# Substitutions in a minibinder against protoporphyrinogen IX oxidase

The starting design was a 68-residue minibinder that laid two helices against a largely helical, hydrophobic surface of protoporphyrinogen IX oxidase from a Saprospiraceae bacterium. Nothing was measured experimentally; all structures and effects on binding were computed.

Target sequence: MDILTLKALHVIGFVAWFTGLYYLGRLFVYHAEAGQKPANERDILQKQYQHMMKRVYKILCNPAMMLTWTFGIAMLALNPSYFKMGWLHIKLTLLVLLLVYHVYSKSMIRKMESGKSTMSDLRLRLYNEVPTWFLAGIVFTVVLGKAELLNYAYLGGGLIVFAALLYFGIRASQGKKAA

Starting design: FIRWLIEEIAELIKKFIKFLKKIKKILKKILKRMRKNPRERRELKKLIKIIEKIITKAKKILKKLELW

Predicted structure:
């Protein structure tokens, strides 16, 4: 098994991990929306979404995360000179923070199962866009870093602008619904 | 928050170790089929050793987290 095969498996895991996190976020939103329905519909829908959340987390999110880290670490072990590259340190930092997001999403599932309040509608939608922010940050870090074109100021500034665009886009949508 | 995070990481590492053991098993099956390619066999053995090292370090970290 060569380095290109390891890279392919790592990327497959990475894509699947984000797919799982996005799907889980949609289920969180659907669960919250079901809470506004009549009691019998609410209970049926929320119970179904809770089941789907657990399955997605167990079957997709966890295995994809493990695939990402396994083959990412294997590539680093085969070529330790990667640790001298600045973009790798940024990528690893973002990946660790994404792992914290991954772990915190488990607590969100637990809270929804127990009927406890989780987040306001705005905060929940912002929470669900966090993987989008990480995706942009990680992809630009790797692509520009490998091409030796990565400018840390532009990366940081671009990510701040992207966070603002996500926030104001979601807030505009929430303002229309609140009306 | 920190104690909760440590507990969740410990659980995750247990699952990660199980995942790595499955990967090692698959790689050993592939190695058994690659009898005529010495260079490719050597590279696959190197990867299996890396996976074993990752498992060892993960078990060490898990032990530390369970004591903490």
């Amino acid at each position: 098994m060569d380095i290109l095969t390891l890279k392919a498996l790592h990327v497959i895991g990475f894509v699947a991990w984000f797919t799982g996190l996005y799907y889980l976020g949609r289920l969180f939103v659907y669960h919250a929306e079901a809470g506004q329905k009549p009691a019998n519909e609410r209970d049926i829908l929320q119970k179904q979404y809770q089941h789907m959340m657990k399955r997605v987390y167990k079957i997709l999110c966890n295995p994809a995360m493990m695939l990402t880290w396994t083959f990412g670490i294997a590539m680093l072990a085969l070529n330790p000179s990667y640790f001298k590259m600045g973009w790798l340190h940024i990528k690893l930092t973002l990946l660790v923070l994404l792992l914290v997001y991954h772990v915190y999403s488990k607590s969100m599932i637990r809270k929804m199962e127990s009927g406890k309040s989780t987040m306001s509608d705005l905060r929940l939608r912002l929470y669900n866009e966090v993987p989008t922010w990480f995706l942009a940050g990680i992809v630009f870090t790797v692509v520009l870093g490998k091409a030796e074109l990565l400018n840390y100021a532009y990366l940081g500034g671009g990510l701040i602008v992207f966070a603002a665009l996500l926030y104001f886009g979601i807030r505009a949508s929430q303002g229309k619904k609140a009306a | 928050f920190i104690r909760w995070l440590i507990e969740e990481i410990a659980e995750l590492i247990k699952k990660f170790i199980k995942f790595l053991k499955k990967i090692k098993k698959i790689l050993k099956k592939i190695l058994k089929r690659m009898r005529k390619n010495p260079r490719e066999r050597r590279e696959l053995k190197k990867l299996i050793k890396i996976i074993e090292k990752i498992i060892t370090k993960a078990k060490k970290i898990l032990k530390k987290l369970e004591l903490w």

On binder helix 1, W4 and E8 met the target between V103 and R110, while L12, F16, F19 and L20 covered target M65, M66, L67 and T70. On helix 2, K46, L47, I50 and I54 rested against target M1, L6, I73, A77 and L78. Each candidate was made from, and compared with, the baseline, meaning the best design so far.

## 1. K15S

Binder K15, on helix 1, lay near the like charge of target K106. Serine left predicted affinity essentially unchanged and was not kept. S15 only grazed target M66, and removing the repulsion apparently mattered little.

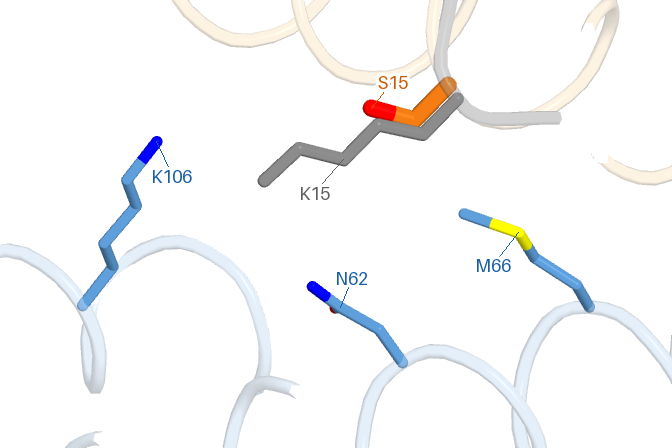
K15S beside target N62, M66 and K106, with the old side chain gray, the new one orange and target residues blue. In every panel, a dashed line is a polar contact in that particular model; the text counts only contacts that most of the models share.

## 2. K15L and L27M

Leucine replaced the same lysine, and methionine replaced binder L27, which brushed target M1. The candidate was predicted to bind about as tightly as the baseline, which stood. L15 skimmed target N62 and M66, and M27 skimmed target F71, probably burying little surface.

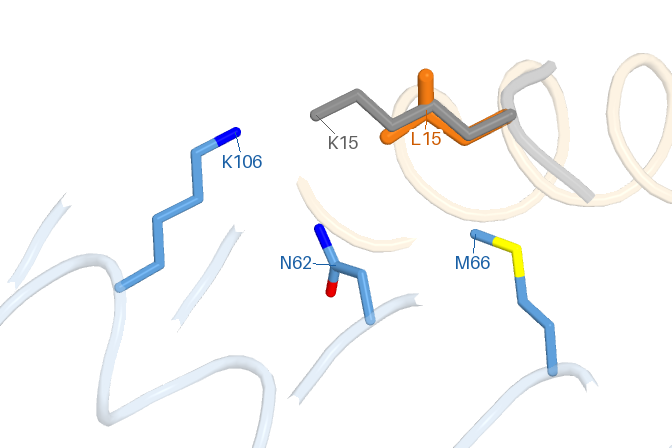
K15L beside target N62, M66 and K106.

## 3. F16R and L44F

Binder F16 rested on target M66, while L44 on helix 2 just reached target M1. The substitutions were expected to reduce affinity sharply and were discarded. No reliable binding arrangement emerged. Burying arginine's charge could have been responsible, although L44F may have contributed.

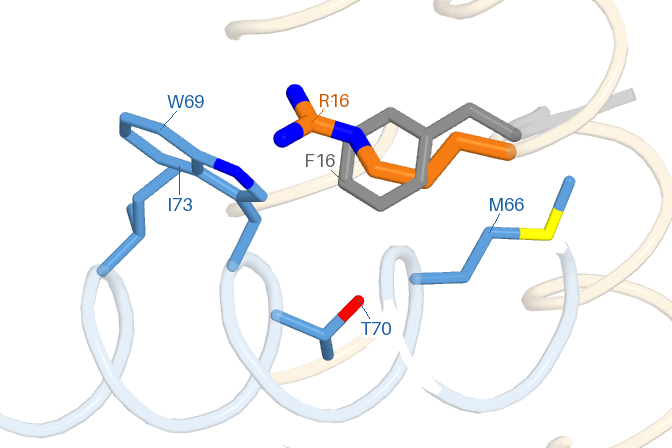
F16R with target M66, W69, T70 and I73.

## 4. L20I and I23A

On helix 1, L20 lay against target T70 and I23 grazed target F71. Predicted binding was far weaker, and neither substitution was retained. The binder could not be placed with confidence. Branching near the backbone at position 20, or lost bulk at 23, may have spoiled the fit.

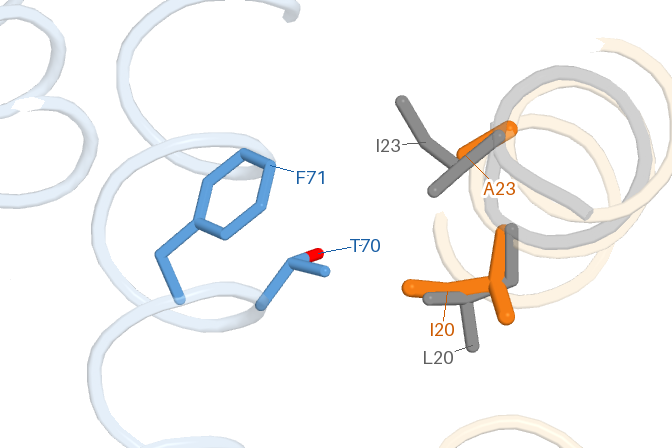
L20I and I23A with target T70 and F71.

## 5. E8K and L20F

Binder E8 touched target V103 and formed salt bridges with target K106 and R110; L20 met target T70. This candidate was predicted to bind much more weakly and was dropped. Its placement was uncertain, leaving charge repulsion and crowding by the ring as plausible causes.

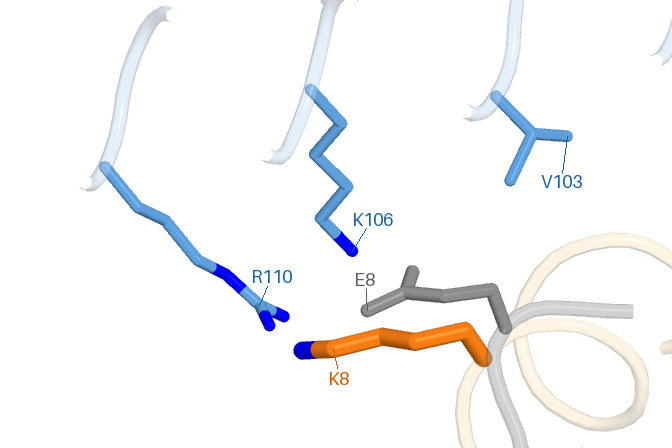
E8K laid onto the earlier design's pose, with target V103, K106 and R110.

## 6. F16W

Tryptophan replaced binder F16, which sat on target M66. The substitution was expected to enhance affinity and entered the baseline. W16 kept that contact, reached target I73 and hydrogen-bonded to target T70. The indole probably suited this patch by pairing a broad nonpolar face with a hydrogen-bond donor.

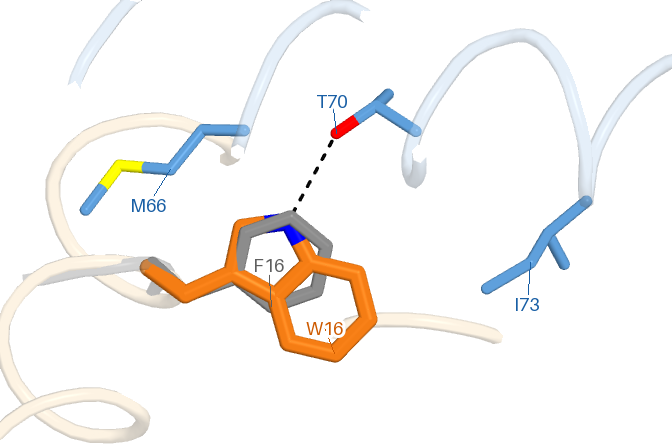
F16W with target M66, T70 and I73.

## 7. I50V

Binder I50, on helix 2, nestled against target A74, A77 and L78. Shortening it to valine made no appreciable difference to predicted binding, so isoleucine stayed. V50 reached the same residues, suggesting that the extra carbon was dispensable.

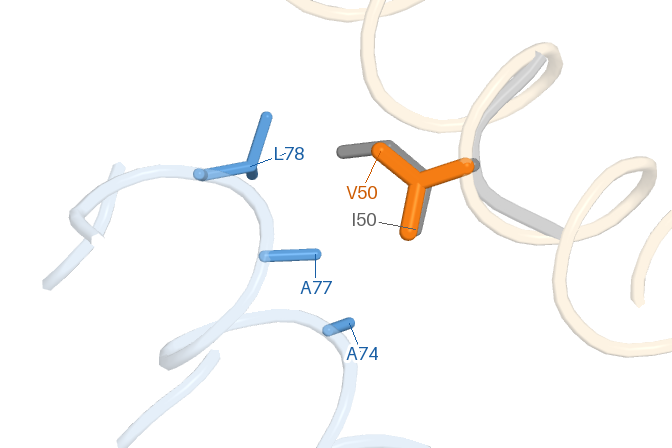
I50V against target A74, A77 and L78.

## 8. E43F and K46R

On helix 2, E43 had no persistent target contact and K46 leaned on target L78. The candidate was predicted to bind more tightly and became the baseline. F43 settled among target M1, D2, I3, L6 and L78, whereas R46 scarcely reached L78. Covering this mostly nonpolar patch seemed the likelier benefit, though this candidate did not separate the substitutions.

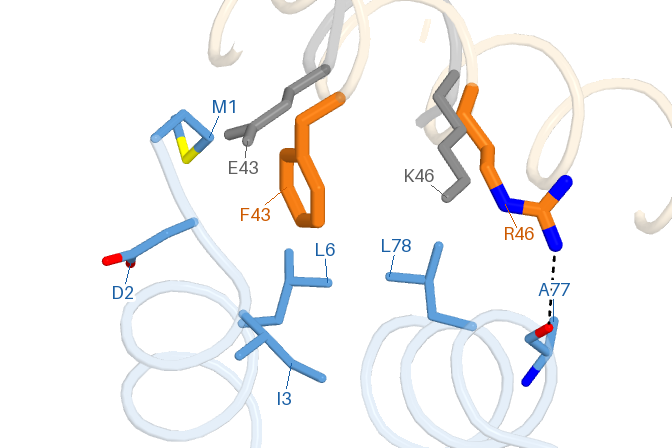
E43F and K46R with target M1, D2, I3, L6, A77 and L78.

## 9. I50M

Methionine replaced binder I50 against target A74, A77 and L78. A large loss of affinity was predicted, and the baseline held. M50 kept those partners, but binder F43 lost target I3 and binder L47 lost target L6, although binder W4 gained target Y104. The longer side chain may have unsettled helix 2.

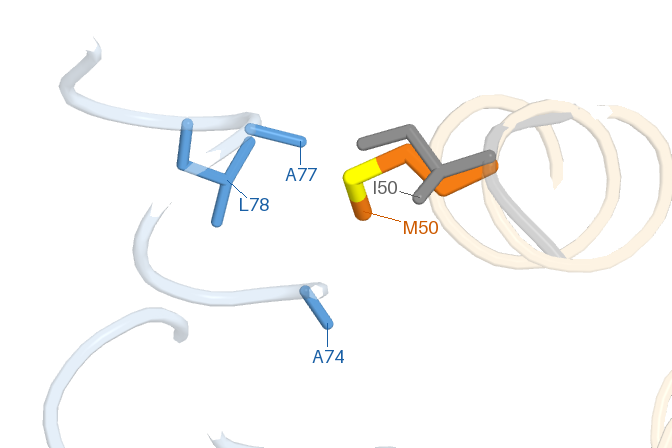
I50M against target A74, A77 and L78.

## 10. E40R and I50H

Binder E40 lightly touched target M1, and I50 occupied the same nonpolar site. Together the substitutions were expected to reduce affinity greatly, and both were rejected. R40 remained peripheral, H50 lost target A74, and binder W4 gained target Y104. A polar ring probably fitted poorly where compact aliphatic residues had served, though its effect was not isolated.

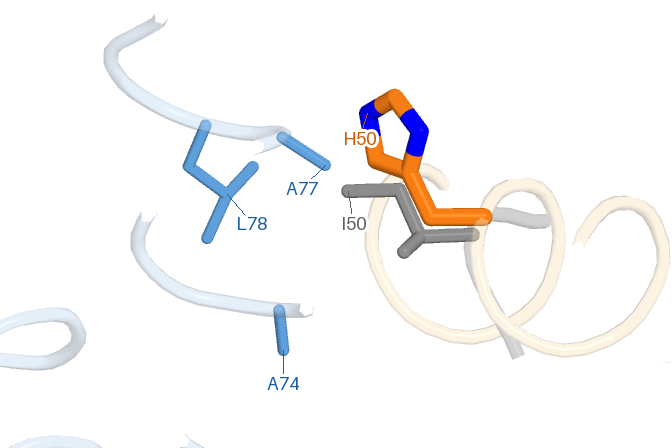
I50H with target A74, A77 and L78.

## 11. L5F

Binder L5, early in helix 1, contacted target V103. With phenylalanine there, the candidate was predicted to bind more tightly and was carried forward. F5 spanned target V100 and V103, and this wider hydrophobic coverage apparently outweighed binder W4 losing V103.

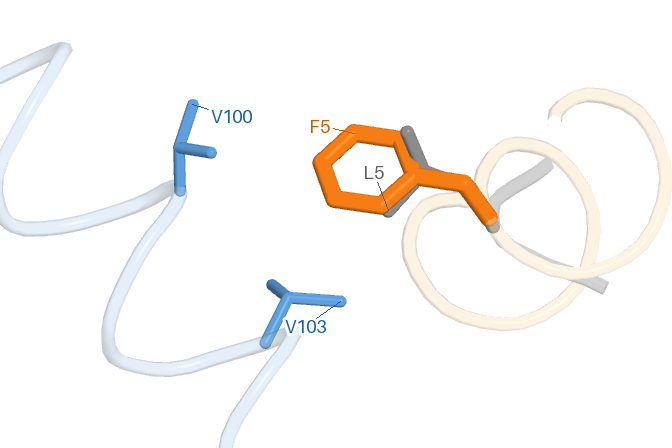
L5F with target V100 and V103.

## 12. E8Q and K15Y

Binder E8 paired with target K106 and R110, while K15 sat near target K106. Weaker binding was predicted, so the baseline stood. Q8 touched target V103 and hydrogen-bonded to K106, Y15 met target M66, and binder I23 gained target F71. These contacts may not have repaid the lost salt bridges, although tyrosine could also have carried a cost.

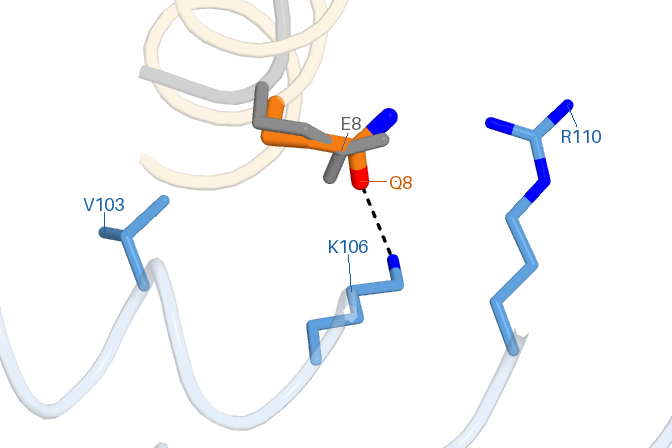
E8Q with target V103, K106 and R110.

## 13. L12F

Binder L12 rested on target M65. Phenylalanine was expected to reduce affinity substantially and was not adopted. F12 reached target Y57, N62, M65, H102 and V103, so the contacts alone did not explain the loss. The ring was perhaps too bulky for the space between the target helices.

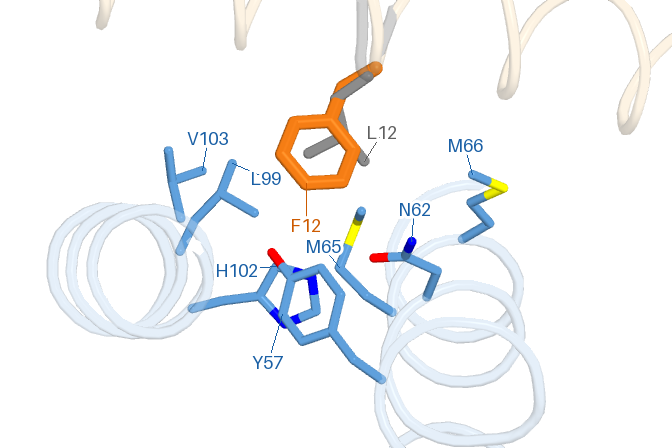
L12F among target Y57, N62, M65, H102 and V103.

## 14. F5L and F43Q

Binder F5 covered target V100 and V103, and F43 covered the target's N-terminal patch. The candidate was predicted to bind more weakly, so both rings stayed. L5 lost V100, and Q43 only brushed target M1 and D2. Lost hydrophobic coverage probably outweighed new contacts from binder W4 and E8 to target V103 and a salt bridge from binder E11 to target K106.

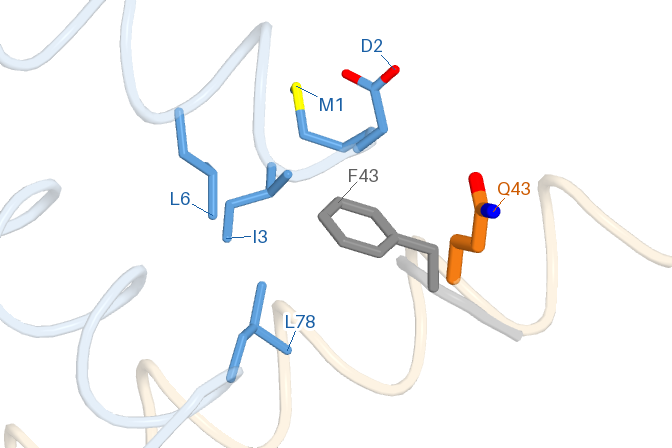
F43Q with target M1, D2, I3, L6 and L78.

## 15. R46K

Binder R46 grazed target L78. Restoring lysine had little effect on expected affinity, and arginine remained. K46 lay more fully against L78, but the similar outcome pointed to E43F as the source of the gain in candidate 8.

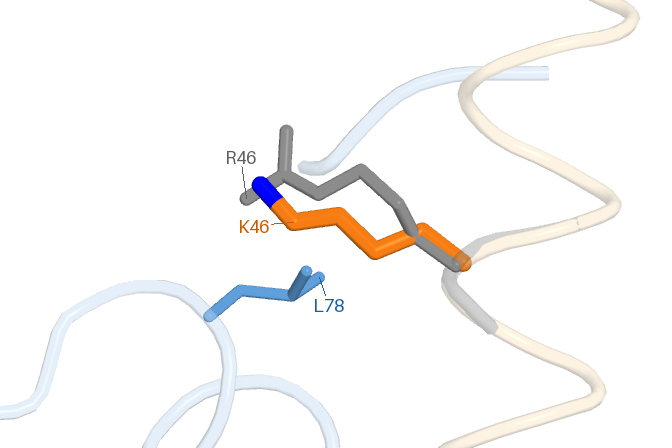
R46K beside target L78.

## 16. L20F

Binder L20, against target T70, became phenylalanine, this time alone. Binding was predicted to be far weaker, and the substitution was discarded. No dependable pose was found. The ring may have been too large beside T70, which binder W16 also engaged.

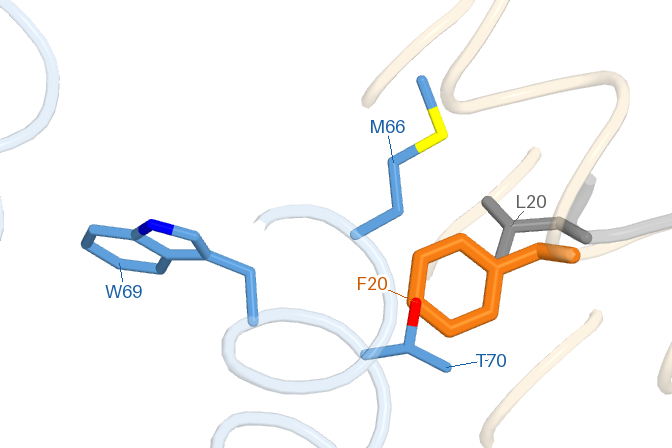
L20F laid onto the earlier design's pose, with target M66, W69 and T70.

## 17. E8D and L20D

Aspartate replaced both binder E8, which bridged target K106 and R110, and L20, which touched target T70. The pair was expected to enhance affinity and joined the baseline. D8 still contacted K106 but formed a salt bridge only with R110, while D20 hydrogen-bonded to T70. Binder I9 gained target V103, binder W4 lost target S107, and binder K15 no longer lay near K106. A small hydrogen-bond acceptor plausibly suited the threonine hydroxyl, but neither substitution was tested alone.

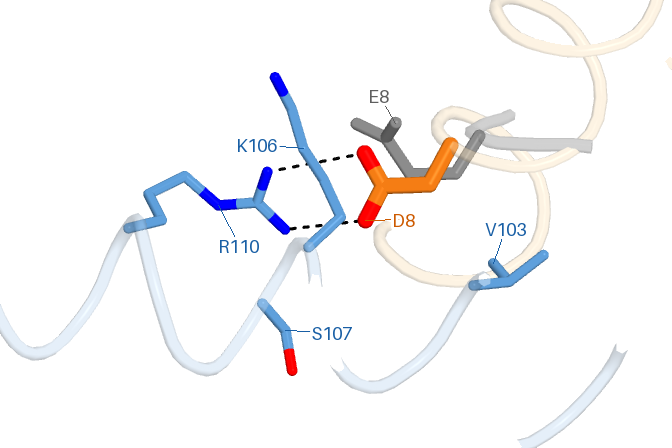
E8D with target V103, K106, S107 and R110.

## 18. R46K

Binder R46, still at the edge of target L78, was changed to lysine in the new baseline. Predicted affinity was about the same, and the substitution was not kept. K46 again rested on L78, a contact that seemed to add little.

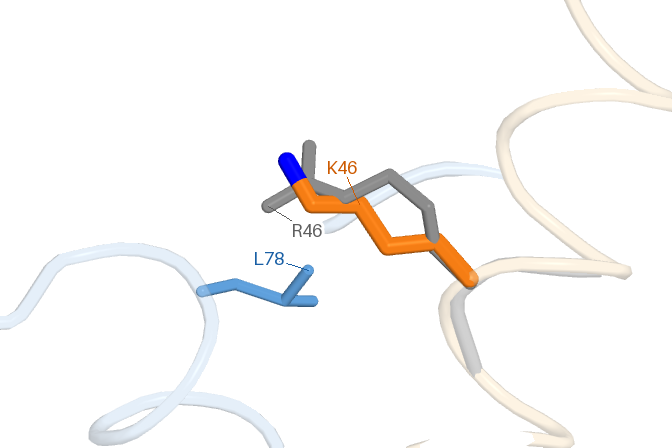
R46K next to target L78.

## Final design and target preferences

Candidate 17 was the best design, carrying L5F, E8D, F16W, L20D, E43F and K46R. It was predicted to bind far more tightly than the start, with a confidently modelled interface.

Final design: FIRWFIEDIAELIKKWIKFDKKIKKILKKILKRMRKNPRERRFLKRLIKIIEKIITKAKKILKKLELW

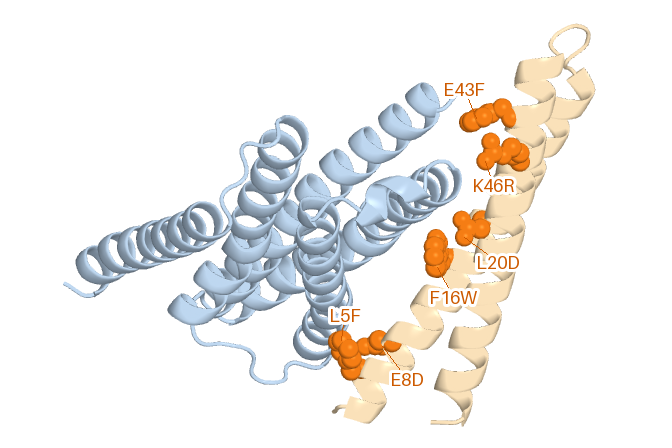
The final complex, with the target pale blue, the binder pale orange and side chains that differ from the start as orange spheres.

The predictions favored aromatic residues at three binder positions: F5 near target V103 and Y104, W16 across target M66, T70 and I73, and F43 on the target's N-terminal patch. Between them, they favored leucine at 12 and a compact, branched isoleucine or valine at 50. Binder I9, F19, L47 and I54 supplied further hydrophobic contacts but were never varied. Aspartates at 8 and 20, facing target R110 and T70, were favored as a pair, while positions 15 and 46 appeared tolerant.

The predictions disfavored phenylalanine at 12 or 20 and methionine at 50. Less certainly, because they came with other substitutions, they also argued against arginine at 16, isoleucine at 20, histidine at 50 and loss of the negative charge at 8. Added bulk appeared useful where it covered open nonpolar surface, and costly where the fit was probably already close.